# Fitting an antibody to an Actinomycetes nucleotide-binding protein

Let's begin with the surface that the antibody covered. On our target, a nucleotide-binding protein from Actinomycetes, it was a patch of strands flanked by helices and loops, with hydrophobic side chains lying among charged and polar ones. The binder was an antibody Fv, the paired variable domains of a heavy and a light chain.

Here is the target: MQHRRLVIDANILIRAVLGRRVKETLASHAAEVDFFAPEVAFDDAEEHLPAVLTKFNRTAEIEAALALLNQLRSIVAAIPEDAFLNIKDEALARIQRDPDDWPVLAVAMLLDCPIWTEDNDFFGTGVPTWTTDRIGIYLNPPTSG

And here is the starting design: VH: QVQLVQSGAEVKKPGASVKVSCKASGYNLIFDPVHWVRQAPGQGLEYMGWILAIIGLTNYAQKFQGRVTMTRDTSISTVYMEVRRLRSDDTAVYYCATGGWSLSVWGQGTLVTVSS VL: DIVMTQSPSSLSASVGDRVTITCRASQNINILLHWYQHEPGKAPKLLIYAADKLEGGVTSRFSGSGSGTDFTLTISTLQPEDFATYYCLQSTLQSSTFGGGTKVDIK

Backbone model:
């Protein structure tokens, strides 16, 4: 039986680090669902986490947050750019509203799977998206014979 | 139902190499991780590593770093595991497995015998 | 690497007995622990995944529990077909490790 596959973006990685809902969803489904992200999404999360924590006066948590981000690599496969660079032009053509999201779209195109994101810039790209409020529908398909 | 079919048993001399294939029946293996596990006579199961065929991404258990190579041929939905510089203690049944990280689907096993 | 300590290494039991097997991880692995049954000459068979989830087609006599570092496989009423060796596996993208195995023999 083929596993469900799901690509996540940098914002979802950040939410997993800072909160409980996304982290628990990833951990509880890691044995049943293959989670992926482009390497640059991990880089983006690593770059942004200190600023987010500083803004909310939580600077003491930065080291632990970065360690937790790194631990997510145990359940979210980081896809190197070389693996999807050859489809960059196609991905950019589909996501003109926010070209910086092309790596997330490209990985989803390559792996033929949806994106878990809160971002509506993926609308019309030909790849399905799931928000956190609705991802449970995708992750827990109905039992069928 | 997914079925993994492995190449046949092999007899090798110390110092040689062996390459075992694993192919899914009616299933595109390239999107799921394929794991390799072995069991030497009288021993427990030993995890060797995994490959994600679509991108050629591999991860090897520390014991096998430098001696094991996993490759793929995506055109025929097949992965390969090669052990180099064989020793007598590499005699084992080698399994491929998939079904994500819970290893729910297993190949039939390939006996590799290393003897002088 | 994560060390998996499985105990006991062997046990003898009678049909109808309740059997428990434990695995302990050297560090927190959340629920990423799976249990397998293995008979010589056959491929291993997944019984329980993600600590406590029963694999499809597996009899409900098998159950799993635990999280973090301590995990248990229970066979509620041992049957003749349950004589085999049982393994736990912790499995992540960065490392995977089997426990040493537990051989269950008929008394």
């Amino acid at each position: 039986m083929q596993h469900r596959r799901l690509v996540i973006d940098a914002n979802i990685l950040i939410r997993a680090v800072l909160g409980r809902r996304v982290k628990e969803t990833l951990a509880s489904h890691a044995a049943e669902v293959d989670f992926f992200a482009p390497e640059v999404a991990f880089d983006d999360a690593e770059e942004h986490l200190p600023a987010v924590l500083t803004k909310f006066n939580r600077t003491a948590e930065i080291e632990a947050a970065l360690a937790l981000l790194n631990q997510l690599r145990s359940i979210v496969a980081a896809i190197p750019e070389d693996a999807f660079l050859n489809i960059k032009d196609e991905a950019l053509a589909r996501i003109q509203r926010d070209p910086d999201d092309w790596p997330v779209l490209a990985v989803a195109m390559l792996l033929d799977c949806p994106i878990w994101t809160e971002d509506n810039d993926f609308f019309g790209t030909g790849v399905p998206t799931w928000t956190t409020d609705r991802i449970g529908i995708y992750l827990n398909p109905p039992t069928s014979g | 139902q997914v079925q993994l079919v492995q190449s046949g048993a092999e007899v090798k001399k110390p110092g040689a190499s062996v390459k075992v294939s694993c192919k899914a029946s009616g299933y595109n293996l390239i999107f799921d991780p394929v794991h390799w596990v072995r069991q030497a006579p009288g021993q427990g199961l030993e995890y060797m590593g995994w490959i994600l065929a679509i991108i050629g991404l591999t991860n090897y258990a520390q014991k096998f770093q430098g001696r094991v190579t996993m490759t793929r041929d995506t055109s025929i939905s097949t992965v390969y595991m090669e052990v180099r510089r064989l020793r007598s203690d590499d005699t084992a049944v080698y399994y491929c497995a998939t079904g994500g990280w819970s290893l729910s689907v297993w190949g039939q096993g390939t006996l590799v015998t290393v003897s002088s | 690497d994560i060390v998996m300590t499985q105990s006991p290494s062997s046990l003898s039991a009678s049909v109808g007995d309740r059997v428990t097997i434990t695995c302990r991880a050297s560090q927190n692995i959340n629920i990423l622990l799976h249990w397998y049954q293995h008979e010589p000459g056959k491929a291993p068979k997944l019984l329980i995944y993600a600590a406590d989830k029963l694999e499809g087609g597996v009899t409900s006599r098998f159950s799993g529990s635990g999280s973090g570092t301590d995990f248990t496989l229970t066979i509620s009423t041992l049957q003749p077909e349950d004589f085999a060796t049982y393994y736990c596996l912790q499995s992540t993208l960065q490392s995977s490790t089997f426990g040493g195995g537990t051989k269950v023999d008929i008394k």

Every structure here was predicted, and every verdict on binding was computed from those structures rather than measured. I'll call the binder's residues heavy or light, numbered sequentially along each chain.

At the start, heavy F31, I54 and I55 lay against the region around target L110 and L111, and heavy L52 rested on target F36. The light CDR3 loop ran along target R73 to A77, while other light residues met target S28, A30 and E32. Each variant was made from the best design so far, which I'll call the working design.

## Light Y49W

Benchmarked against the working design, the light Y49W variant ranked about equally for predicted binding. This framework tyrosine had leaned on target E32 and hydrogen-bonded to it. Tryptophan gave up the bond but covered both target A31 and E32, so its broader ring may have made up the difference. The tyrosine stayed.

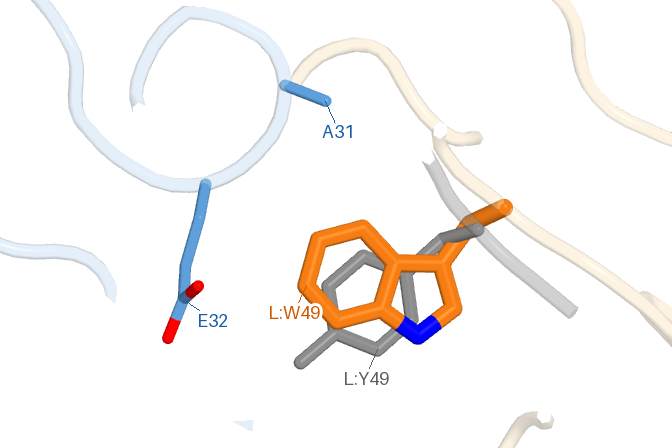
Light Y49W is shown beside target A31 and E32, with the old side chain in gray, the new one in orange and the target's residues in blue. Throughout, dashed lines are the polar contacts of just the one model drawn; the text counts only contacts that most of the models share.

## Heavy I54L with light L32K

Relative to the working design, heavy I54L with light L32K made the predicted interaction far weaker. Heavy I54, in CDR2, had touched target L110, and light L32, in CDR1, had touched target A30. Afterwards, the antibody could not be placed reliably. Reshaping one hydrophobic contact or putting a charge into the other could have been responsible, and both mutations were dropped.

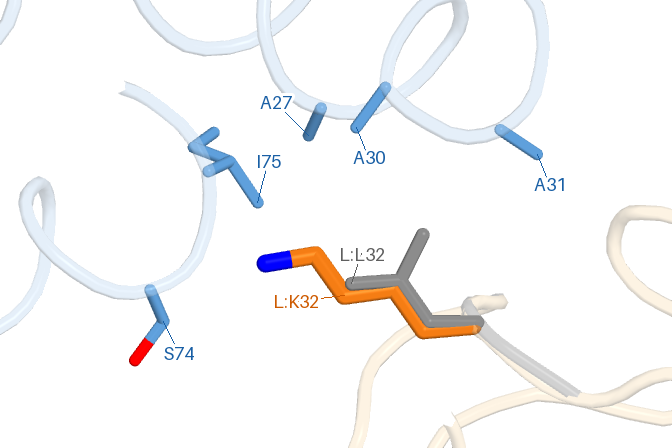
Light L32K is laid onto the earlier design's pose, near target A27, A30, A31, S74 and I75.

## Light Q94H

The light Q94H variant was predicted to lose a great deal of affinity. In light CDR3, the glutamine had lain against target R73 and S74 and hydrogen-bonded to S74. Histidine kept both neighbours but bonded to the backbone of target R73 instead. Perhaps the flexible amide suited this spot better than a rigid ring, although so modest a rearrangement hardly explains the size of the loss. Glutamine was retained.

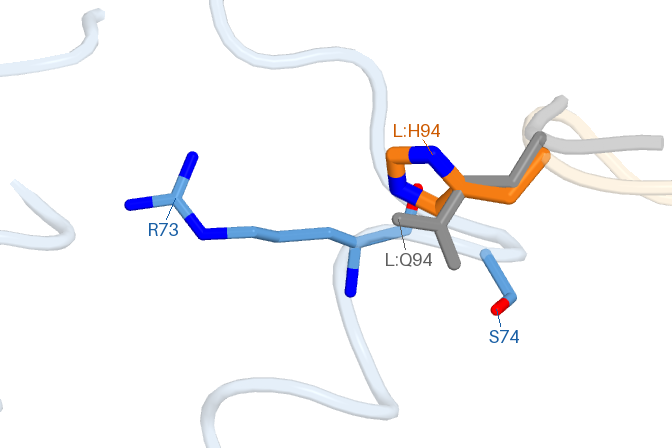
Light Q94H is shown with target R73 and S74.

## Heavy G100L

Versus the working design, heavy G100L was expected to be much the weaker binder. This CDR3 glycine had only grazed target H3 and D34, and with leucine there was no trustworthy model of the complex. A branched, greasy side chain may have sat badly in those polar surroundings, but the contacts can't confirm that. The variant was set aside.

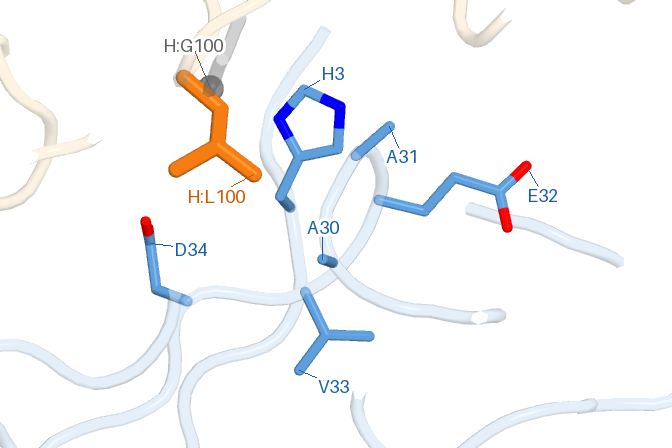
Heavy G100L is shown with target H3 and the stretch from A30 to D34.

## Heavy L52K

Set against the working design, heavy L52K ranked far lower for predicted binding and was discarded. The CDR2 leucine had rested on the ring of target F36, a natural hydrophobic pairing. Lysine left the binding arrangement uncertain, plausibly because a charge is costly to bury against a nonpolar surface.

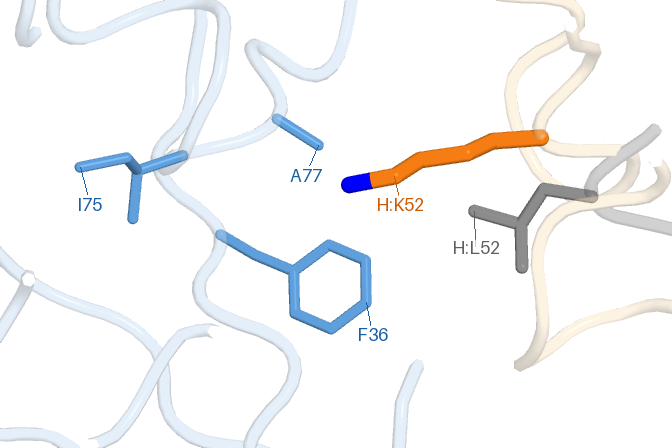
Heavy L52K is shown near target F36, I75 and A77.

## Light L32Y

Light L32Y made the modelled interaction far weaker than that of the working design. Where leucine had fitted against the small target A30, tyrosine yielded no dependable placement of the antibody. My inference is that the site had little room for a long aromatic side chain. Leucine stayed.

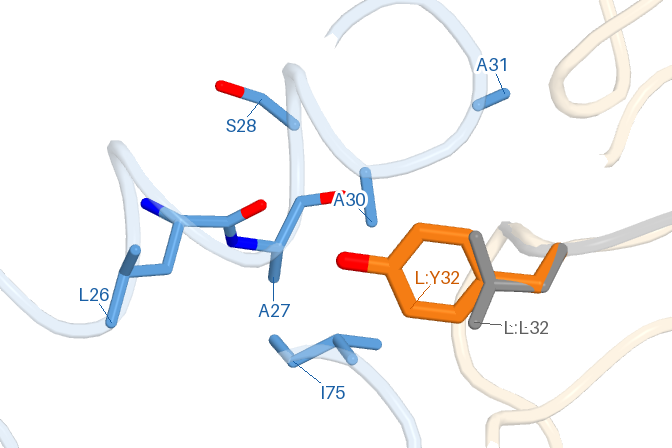
Light L32Y is laid onto the earlier design's pose, among target A27, S28, A30, A31 and I75.

## Heavy L52P

The heavy L52P variant lost much of its computed affinity and went no further. The leucine that had met target F36 was gone again, and again the complex could not be modelled with confidence. Proline is uncharged, but it is short and constrains the backbone. Together with the lysine result, this suggested a need for a nonpolar residue that also preserved the loop's shape.

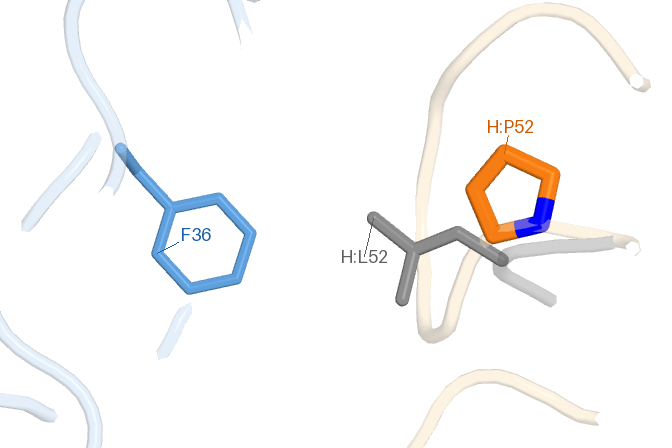
Heavy L52P is laid onto the earlier design's pose beside target F36.

## Light Y49S with light T92K

Versus the working design, light Y49S with light T92K was predicted to be by far the weaker binder. Serine removed the ring that had met target E32, while lysine put a long, charged chain where a compact CDR3 threonine had touched target S74. No convincing pose emerged, and we can't divide the blame. Neither mutation was kept.

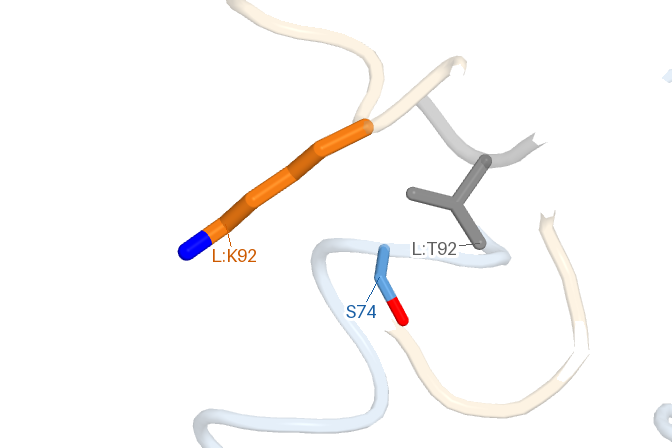
Light T92K is shown next to target S74.

## Heavy G100R

Benchmarked against the working design, heavy G100R ranked about the same for predicted binding. Arginine settled against target H3, which glycine had only brushed, and heavy D32 gained packing and a hydrogen bond with that same histidine. So size alone was unlikely to explain the leucine result, and a flexible chain with a polar tip may have been easier to accommodate. The added contacts brought no clear advantage, and glycine remained.

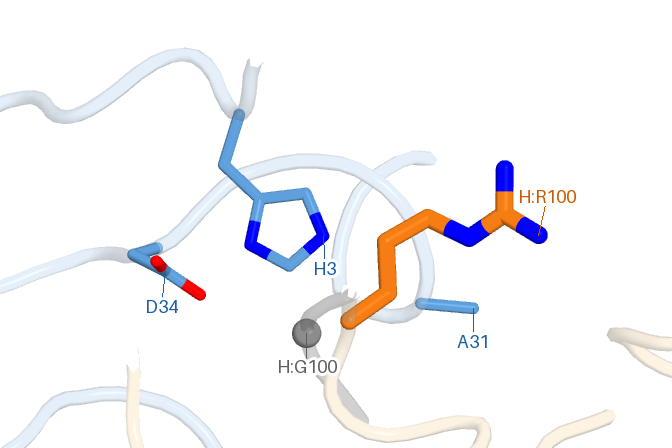
Heavy G100R is shown with target H3, A31 and D34.

## Heavy G100N with light L93G

Relative to the working design, heavy G100N with light L93G weakened the predicted interaction greatly. The heavy glycine had made little contact, but light L93 had spanned target S74, I75, V76 and A77, with a backbone hydrogen bond to S74. The variant had no reliable pose. Stripping away that leucine side chain was a plausible cause, though the asparagine could also have contributed. Both were left behind.

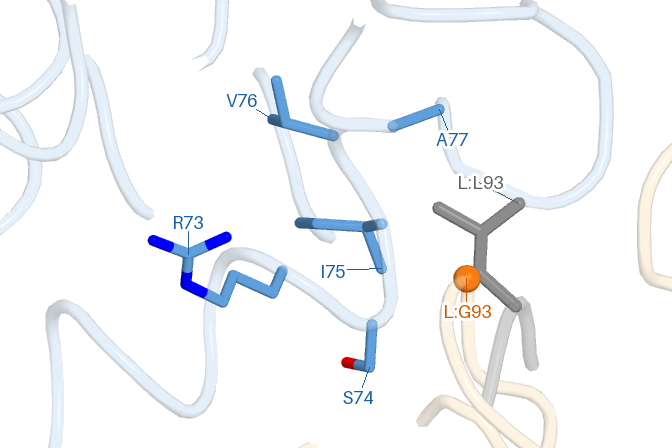
Light L93G is shown along target R73 to A77.

## Light Y49Q

The light Y49Q variant was predicted to lose affinity. Glutamine only skimmed target A31 and E32, whereas tyrosine had both packed against E32 and bonded to it. Recall that tryptophan had held level without that bond. An aromatic surface therefore seemed more useful here than hydrogen-bonding ability alone, and tyrosine kept its place.

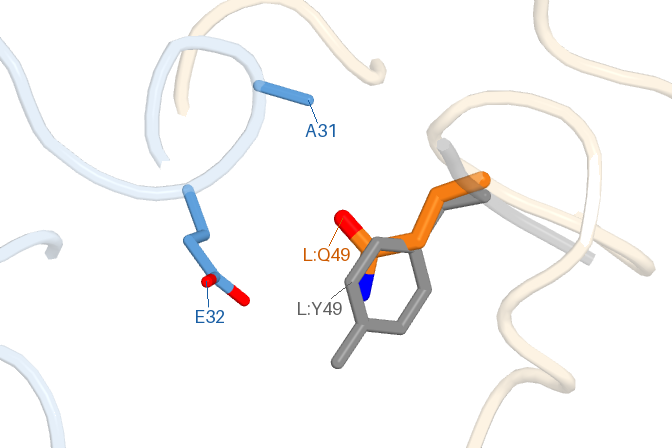
Light Y49Q is shown beside target A31 and E32.

## Heavy F31K

Versus the working design, heavy F31K was probably the stronger binder, according to the prediction. In CDR1, lysine lay against target R5 and L111 just as phenylalanine had, which its long hydrocarbon stem allows. Next door, heavy D32 gained a salt bridge to target R5, while heavy G99 lost its backbone hydrogen bond to target H3. The benefit may thus have been indirect, with lysine letting its neighbour pair with the arginine. This variant became the working design.

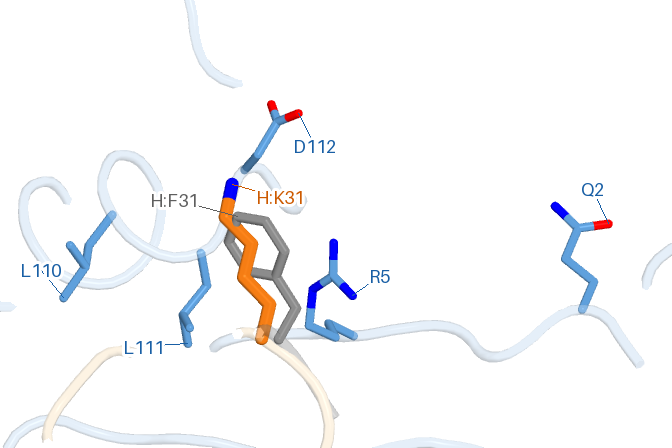
Heavy F31K is shown among target Q2, R5, L110, L111 and D112.

## Light L32V

Compared with the new working design, light L32V ranked far lower for computed binding. Leucine had touched target A30, but valine turned up against target L85 and N86, and light Y49 lost its hydrogen bond to target E32. That pointed to a shift of the whole pose. With both tyrosine and valine faring badly, leucine's particular size and shape seemed to matter, and it was retained.

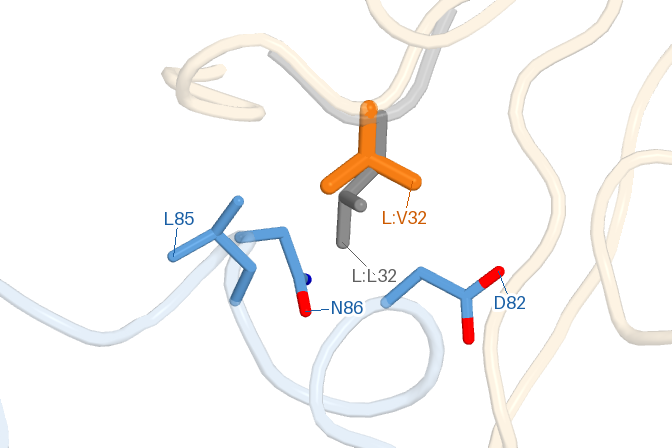
Light L32V is shown near target D82, L85 and N86, with the old binder laid onto the new pose.

## Heavy S102A with light L93I

Relative to the working design, heavy S102A with light L93I made the predicted interaction stronger. Light I93 kept leucine's contacts along target S74 to A77, including the backbone bond. In heavy CDR3, serine had brushed target A31, and alanine brushed both A31 and M1. Its neighbour, heavy W101, gained a backbone-to-backbone hydrogen bond with target A31.

Meanwhile, light L32 let go of target A30, and light Y49 let go of target E32, so those particular contacts were apparently dispensable here. The heavy loop may have seated better, but neither mutation was tested alone. Both were carried forward.

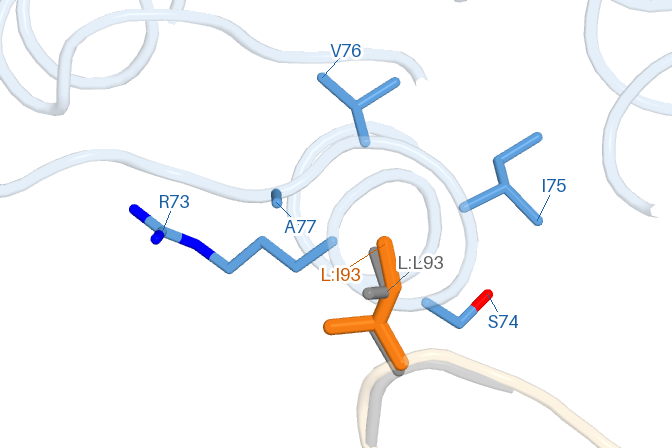
Light L93I is shown along target R73 to A77.

## Light K53D

The light K53D variant suffered a large loss of predicted affinity. In the working design, this CDR2 lysine formed a salt bridge with target E32 and a hydrogen bond to the backbone of target S28. Aspartate held no consistent contact, and light I31 also came away from target S28. A short, negative side chain could replace neither interaction and was probably repelled by the glutamate. Lysine stayed.

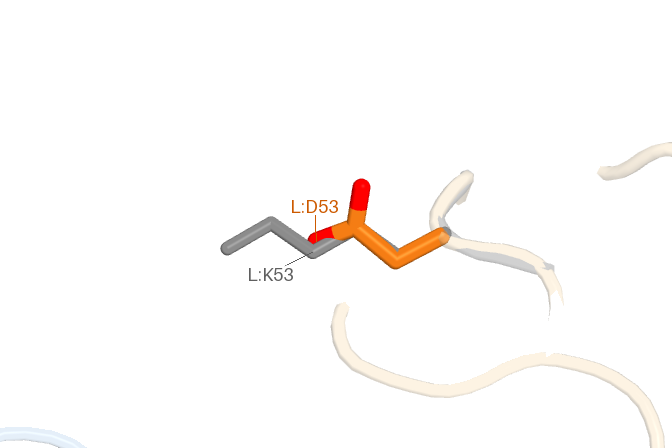
Light K53D is shown with the old binder laid onto the new pose and no target residue close enough to be drawn.

## Heavy G99R

Versus the working design, heavy G99R was expected to bind far more weakly. Both residues made only glancing contact with target M1 and H3, and the variant even restored the packing of light L32 on target A30 and light Y49 on target E32. The contacts don't explain this loss. The heavy CDR3 loop may have needed glycine's small size or backbone freedom, and the mutation was dropped.

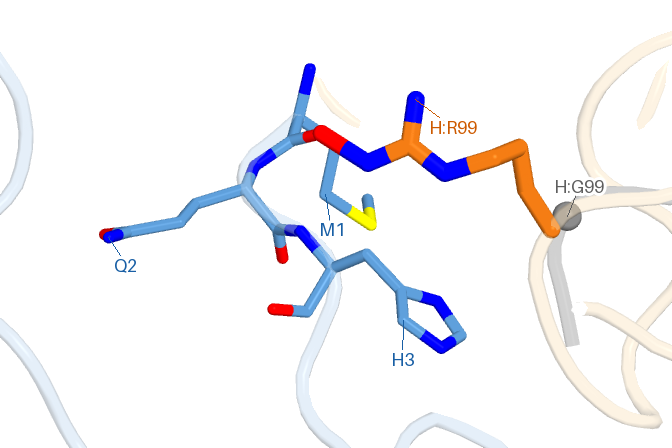
Heavy G99R is shown with target M1, Q2 and H3.

## Heavy P33F

Benchmarked against the working design, heavy P33F ranked higher for predicted binding. The CDR1 proline had touched only target D34, whereas phenylalanine also reached target F36, which heavy L52 no longer contacted. Heavy A102 gained a backbone-to-backbone hydrogen bond with target A31 as well. The larger ring plausibly made a better partner for the target's aromatic side chain, and the mutation was adopted.

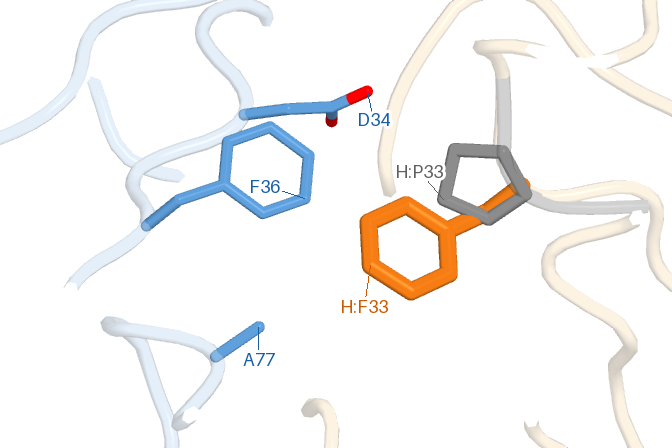
Heavy P33F is shown with target D34, F36 and A77.

## Heavy F31K, P33F and S102A with light L93I

That brought us to the best design overall, which carried heavy F31K, P33F and S102A together with light L93I. It ranked far above the start for predicted binding, and its interface was modelled with confidence.

Here is its sequence: VH: QVQLVQSGAEVKKPGASVKVSCKASGYNLIKDFVHWVRQAPGQGLEYMGWILAIIGLTNYAQKFQGRVTMTRDTSISTVYMEVRRLRSDDTAVYYCATGGWALSVWGQGTLVTVSS VL: DIVMTQSPSSLSASVGDRVTITCRASQNINILLHWYQHEPGKAPKLLIYAADKLEGGVTSRFSGSGSGTDFTLTISTLQPEDFATYYCLQSTIQSSTFGGGTKVDIK

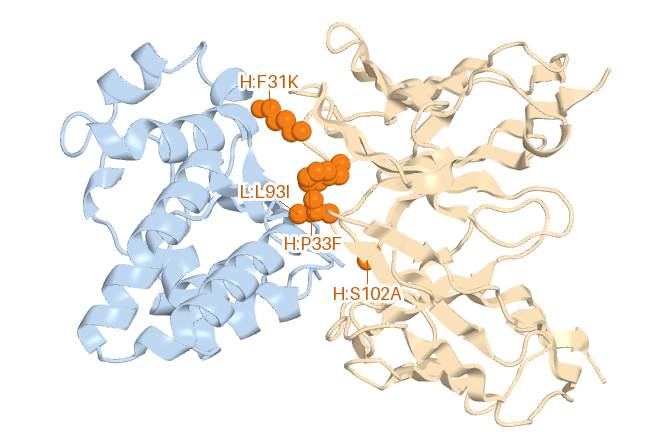
The whole final complex is shown with the target in pale blue, the binder in pale orange and the side chains that differ from the start as orange spheres.

So what did this target want from a binder? In heavy CDR1, the predictions favored lysine at 31 against target R5 and L111, finally bonding to the backbone of target L110, and an aromatic ring at 33 against target D34 and F36. Between them, heavy D32 paired with target R5, despite lying near the like charge of target D34. Heavy I54 and I55 supplied hydrophobic cover for target L110, I79 and A83. In heavy CDR3, the backbones of W101 and the small A102 bonded to target A31.

On the light chain, the predictions favored a branched hydrophobic residue at 93 along target S74 to A77, glutamine at 94 beside target R73 and S74, an aromatic ring at 49, and lysine at 53 near target S28 and E32. They also favored leucine at light 32 and heavy 52 over every replacement tried, even though neither was a main contact in the end.

What they argued against was an acid at light 53, histidine at light 94, a larger or smaller residue at light 32, lysine or proline at heavy 52, arginine at heavy 99 and leucine at heavy 100. Extra contacts alone were no guarantee of a predicted gain. The favored design combined well-fitted nonpolar side chains with a matched charge and backbone hydrogen bonds.